An 89-residue minibinder against a mycobacterial isochorismatase

The starting design was a small helical protein that lay against an isochorismatase from Mycobacterium mainly through its fourth helix. All structures and binding effects described here were inferred by computation, not observed.

Target sequence: MIYNKDRTGLVVIDPYNDFISEGGKVWDRLRGVAEANQCVPHMTQILEAARTAGIRVFYALHHRYRAGDYECWTYIAPRVEPQPGNVVAQEHWCSSGFAITDLDLLLKRHGIHQLIMTGLIAHTCLEATVRYGAELGYEVTVIKDATASYSDKEMYAALEVNIPNYATAVVSTDEIIEALSSPTD

Starting binder sequence: MSAVERMREAAREHLENLDNREEAAKALKRFIDGMRELMREGARGLSEEDLEILEALLQKLIDGKADEESLWRAAYFMRSSLRDYDSAQ

Co-folded model of the target and the binder:
């Protein structure tokens, strides 16, 4: 698959310390799957490849429901945090990074038609965002080894049953890095 | 029957036998054998890393150390490997 840098965005979903860092509230539930597929190293590799290729990066972050949720506490793991020039959408309220946010507006304003998606959690926020993006008319590529669920049963349901109905492609990190490293001219 | 058709049947049989460790292990072994055959023939889309994961899971099943999660992990990686193979053709 060919990814035109001017029309392609990398969407990073819910890359929180609580999900992907030692000591995070949910890490113990995710680590079995995440370590088996090298989720976190793959997320960092994809981010580096996208930035090197000139692919614009968009962050879809989950809303905390209380007024104090944003004080001094960082949600985002240092290895995958936004860099200068990255776009951070308004926080989503449930599962989809598109639902009642400015993500669609921001993608359209940057001329984005193709989405490469990574992030957490495969069977919830990732899956919902993939479906929503496809229904909005985006071509969506999901990176199957740059996400995780609580179990391999949930990984099977998300990546082998549900997501393939909506995603244009389900690929590995190696495939994406190769595609982004090739000359586009 | 081609190697990839044997792999598809083995993946299906494994999924149907998640409550029967001996039958699940036999199916996983047949899948691995077919995968090795395709890779020796130069087939595109199959990953040595995925093969190593599946081989380790087979050993856990043989050793009596596998749990339900191990069986689902095998199911996931078998199906994922077939998807990669199909996409590369």

The binder's Trp72, Ala75, Tyr76 and Arg79, with Leu15 from helix 1, gathered around Tyr156 on a target helix. The binder's Arg73 formed a salt bridge with target Asp152, Arg79 and Arg83 with target Glu160, and Asp84 with target Lys144. Each mutant was compared with the parent, the best design up to that point. Mutations always refer to the binder.

Ala75Ile + Asp84Glu was predicted to bind far worse, and no reliable binding arrangement emerged. Ala75 had sat against target Tyr156, where a branched isoleucine may have lacked room. Glutamate kept the charge of Asp84 but lengthened it, possibly upsetting the salt bridge to target Lys144 beside the like-charged target Glu175.

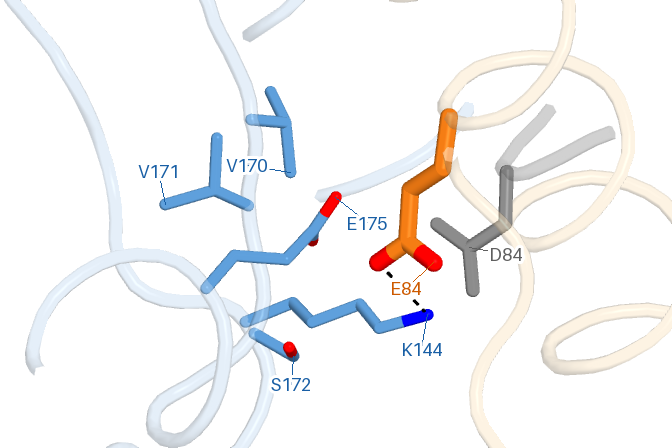
Asp84Glu near target Lys144 and Glu175, with the old side chain gray, the new one orange and target residues blue. Each close-up shows one of several predicted models, with close polar atoms joined by dashes; a bond that most other predictions lack is treated as absent in the text.

Leu15Thr + Ile53Lys was expected to reduce affinity sharply, and the complex could not be modelled with confidence. Leu15 had rested on target Tyr156, which a smaller, polar threonine would probably cover less well. Ile53 had only grazed target Ala36, so lysine there may have acted by disturbing the binder's own fold.

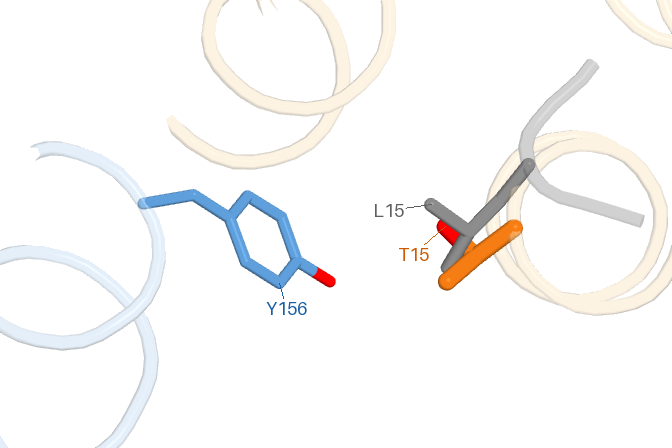
Leu15Thr beside target Tyr156.

Arg73Pro + Tyr76Met + Asp84Glu was predicted to bind much worse, with its placement uncertain. Proline tends to break helices, and it could replace neither Arg73's salt bridge to target Asp152 nor its hydrogen bond to the backbone of target Gly32. Methionine removed a ring that had spanned target Met155, Tyr156, Leu159 and Glu160. Any of the three changes could have contributed.

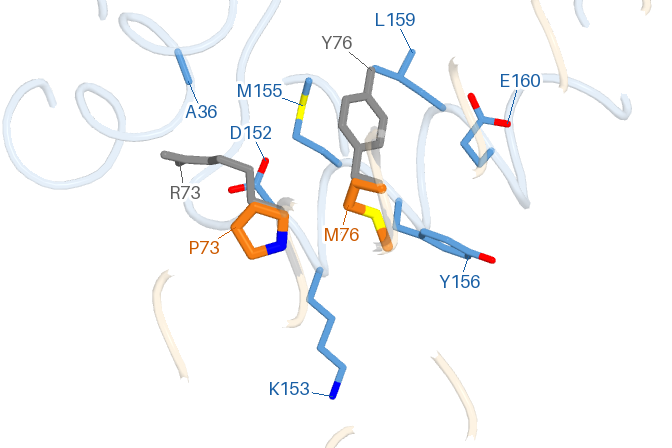
Tyr76Met and Arg73Pro, overlaid on the parent's pose, near target Asp152, Met155, Tyr156 and Leu159.

For Trp72Tyr + Ala74Val + Arg79Met, the prediction was far worse binding and no dependable pose. Trp72 had covered target Asp152, Lys153 and Tyr156, perhaps too broad a patch for a single ring. Ala74 had no steady target contact, though valine is less suited to a helix. Methionine gave up Arg79's polar bonds to target Tyr156 and Glu160, at a cost that could not be separated from the rest.

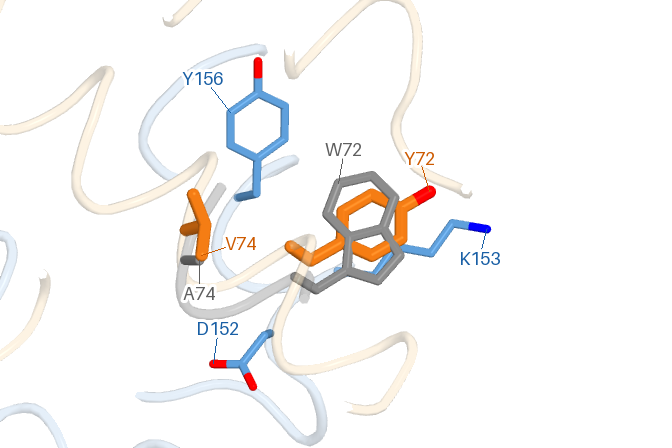
Trp72Tyr and Ala74Val with target Asp152, Lys153 and Tyr156.

Glu69Gln + Phe77Tyr was predicted to bind far better and became the parent. Glu69 had held a negative charge close to target Asp152. Neutral glutamine hydrogen-bonded to that aspartate and stayed against target Ser151, plausibly relieving a repulsion. Phe77 had made no steady contact, whereas tyrosine brushed target Ala36, Asn37 and Asp152. Arg73 lost its contact with target Ala36. The gain belonged to the pair, since neither mutation was tried alone.

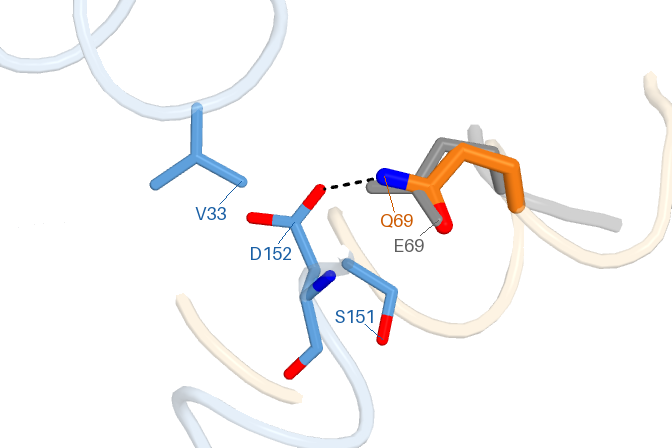
Glu69Gln with target Val33, Ser151 and Asp152.

Arg73Leu + Arg83Lys was expected to reduce affinity greatly and yielded no trustworthy complex. Leucine could not make Arg73's bonds to target Gly32 and Asp152. Lysine kept the positive charge, but being shorter and lacking arginine's flat guanidinium group, it may not have paired with target Glu160 while also lying against target Pro164 and Val170.

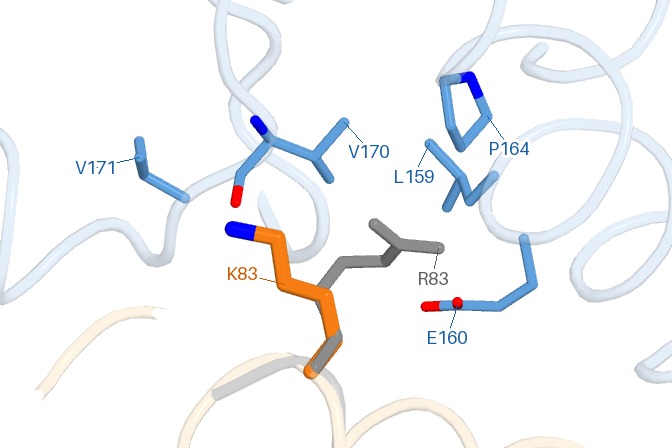
Arg83Lys, overlaid on the parent's pose, near target Glu160, Pro164 and Val170.

Arg73Ile + Arg79Tyr was predicted to bind far worse, with no clear position on the target. Isoleucine again left target Asp152 without its salt-bridge partner. Tyrosine replaced the flexible Arg79 with a rigid ring, which may have crowded target Tyr156 and Glu160, although the loss of Arg73 might have been enough by itself.

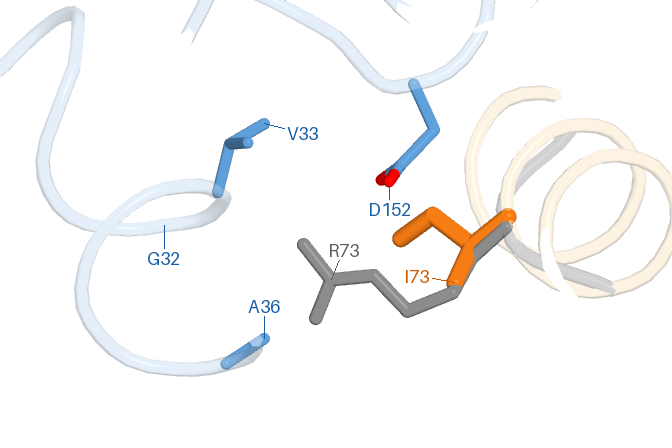
Arg73Ile, overlaid on the parent's pose, near target Gly32, Ala36 and Asp152.

With Ser70Asp + Trp72Tyr + Ser80Arg, a large drop in affinity was expected, and the docking was unreliable. Ser70 had no steady target contact. Tyrosine shrank the ring at position 72, and arginine replaced Ser80's hydrogen bond to target Lys144 with a bulky positive group that the lysine would probably repel.

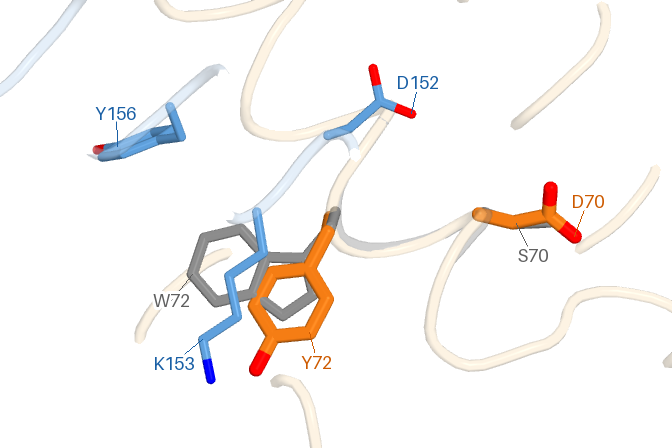
Trp72Tyr and Ser70Asp, overlaid on the parent's pose, with target Asp152, Lys153 and Tyr156.

Trp72Lys + Ala75Glu was predicted to bind much worse, leaving the interface unresolved. Both mutations put charges where nonpolar side chains had met target Tyr156. Charged groups are costly to bury, and lysine could also have been repelled by target Lys153.

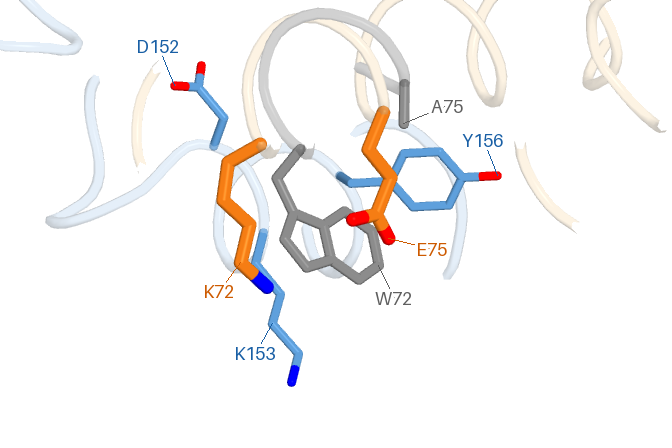
Trp72Lys and Ala75Glu, overlaid on the parent's pose, with target Asp152, Lys153 and Tyr156.

Glu49Asn + Asp50Asn + Ser87Val was expected to enhance affinity, and all three mutations were carried forward. Ser87 had made no steady contact, but valine leaned on target Glu175, extending the interface along helix 4, while Arg83 lost touch with target Pro164. Position 49 traded a faint contact with target Gln38 for one with Ala36, and position 50 still had no steady partner. Removing two negative charges may have helped near this acidic site, but the contacts did not show it.

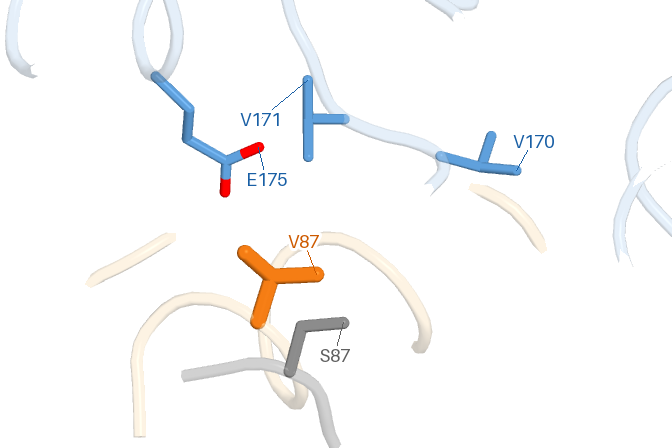
Ser87Val with target Val170, Val171 and Glu175.

Arg73Glu + Tyr76Phe was predicted to bind far worse, and no convincing pose was found. Glutamate would have turned the attraction to target Asp152 into a repulsion. Phenylalanine removed only the hydroxyl of Tyr76, so the charge reversal seemed the likelier cause, though this was not isolated.

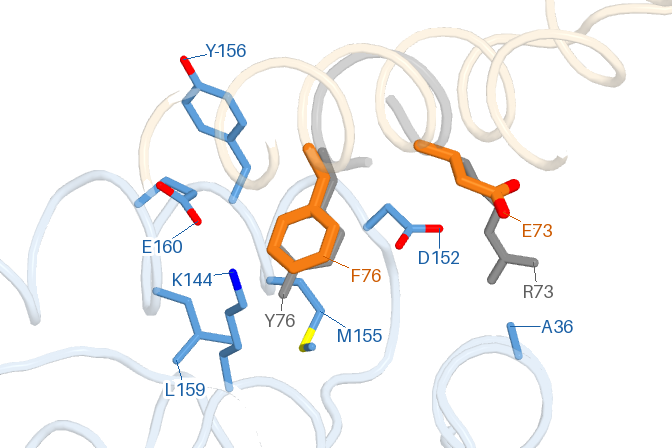
Tyr76Phe and Arg73Glu near target Asp152, Met155, Tyr156 and Leu159.

Tyr76Arg + Arg83Glu was expected to reduce affinity substantially, although its contacts could be modelled. Arg76 formed a salt bridge with target Asp152 and still touched Met155, but gave up the tyrosine's contacts with target Tyr156, Leu159 and Glu160. Glu83 paired with target Lys144, yet lost Val170 and placed a like charge near Glu160, the arginine's former partner. Gln69 gained a hydrogen bond to the backbone of target Asp152. The new polar bonds apparently did not repay the lost packing and added repulsion.

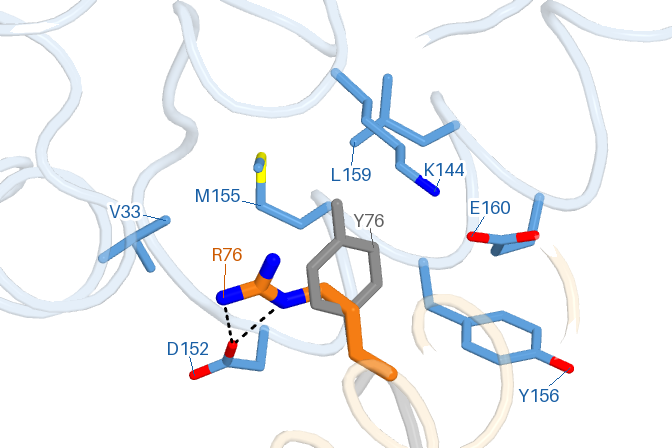
Tyr76Arg with target Asp152, Met155, Tyr156, Leu159 and Glu160.

For Leu15Phe + Asn49Ser + Arg83Val, much worse binding was predicted, without a settled arrangement. Valine could not form Arg83's salt bridge with target Glu160, and phenylalanine may have been too bulky for Leu15's place beside target Tyr156. Asn49 had only skimmed target Ala36, so it had little contact to lose.

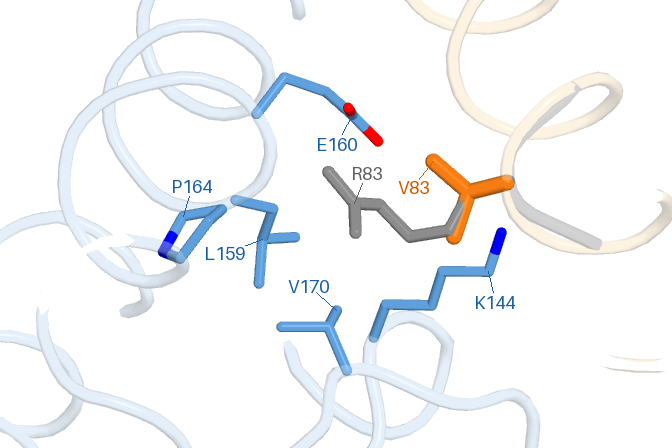
Arg83Val, overlaid on the parent's pose, near target Glu160, Pro164 and Val170.

Trp72Phe + Arg83Lys was predicted to bind far worse, and its placement was doubtful. Both changes preserved chemical class while shrinking the side chain. This suggested that aromatic character over target Tyr156, positive charge at target Glu160, or both, also needed the right size and shape.

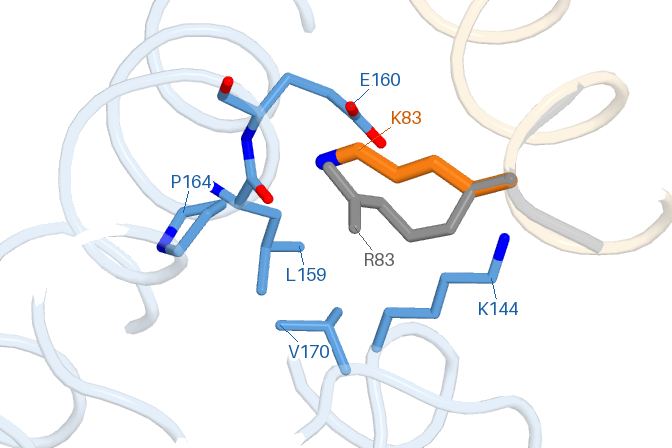
Arg83Lys, overlaid on the parent's pose, near target Lys144, Glu160 and Val170.

Trp72Tyr + Ser80Arg was expected to reduce affinity steeply, with no credible complex. In this parent Ser80 hydrogen-bonded to target Lys144 through both backbone and side chain. The pair thus fared poorly even without Ser70Asp, but the smaller ring and the added charge remained inseparable as causes.

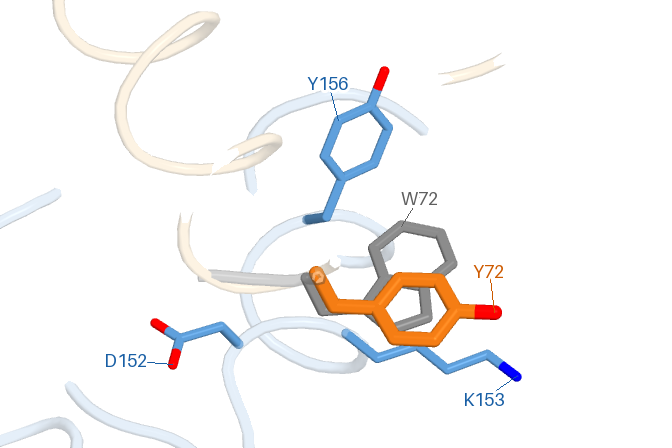
Trp72Tyr, overlaid on the parent's pose, with target Asp152, Lys153 and Tyr156.

Arg79Val + Val87Asn was predicted to bind better and replaced the parent. By then Arg79 merely lay against target Tyr156 and Glu160, without its initial polar bonds, and valine kept both contacts, though Ala75 lost touch with Tyr156. Asn87 retained the contact with target Glu175 and added hydrogen bonds to it and to the backbone of target Val170, on a strand. These bonds were a plausible source of the gain, but neither mutation was tested separately.

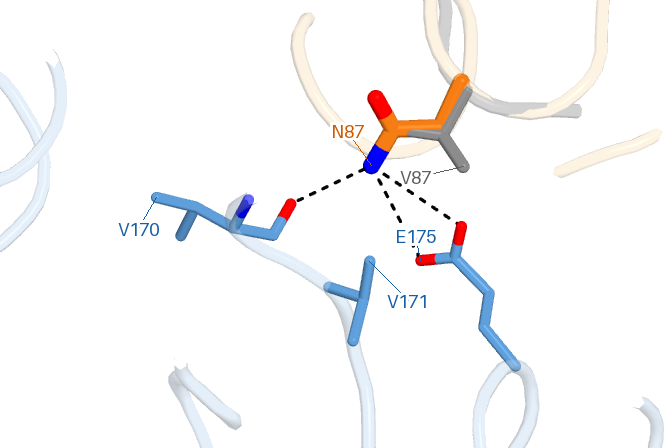
Val87Asn with target Val170, Val171 and Glu175.

That mutant was the best design overall and was predicted to bind far better than the start. It carried Glu49Asn + Asp50Asn + Glu69Gln + Phe77Tyr + Arg79Val + Ser87Asn. In its confidently modelled interface, Tyr77 hydrogen-bonded to the backbone of target Asn37, while Gln69 was no longer among the main contacts.

Final binder sequence: MSAVERMREAAREHLENLDNREEAAKALKRFIDGMRELMREGARGLSENNLEILEALLQKLIDGKADEQSLWRAAYYMVSSLRDYDNAQ

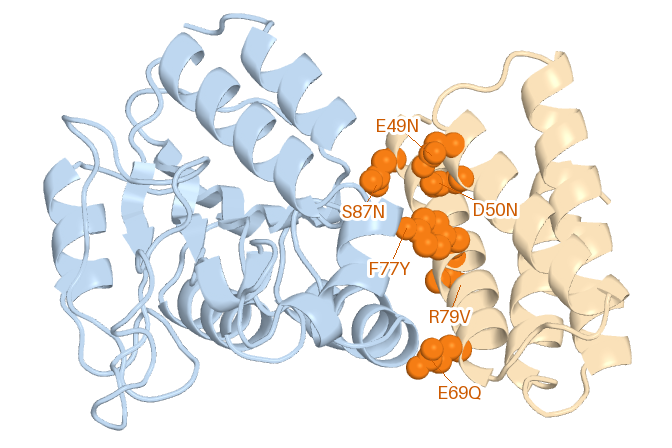
The final complex, with the target pale blue, the binder pale orange and side chains that differ from the start as orange spheres.

The predictions favored a binder that covered target Tyr156 and its neighbors with the large rings of Trp72 and Tyr76, flanked by Leu15 and a small Ala75. They favored arginines at 73 and 83 to pair with target Asp152 and Glu160, and Ser80 and Asp84 facing target Lys144. Every mutant that altered one of these was predicted to bind far worse, although mutations always came in groups, so no single position was proved essential. Position 79 accepted a compact valine in place of its charge.

At the edges, the predictions favored neutral polar groups: glutamine at 69, tyrosine at 77 toward target Asn37, asparagine at 87 toward target Val170 and Glu175, and, with less structural explanation, asparagines at 49 and 50. They argued against acids facing target Asp152 or Glu160, a bulky positive residue at 80, and smaller or charged replacements for the central rings.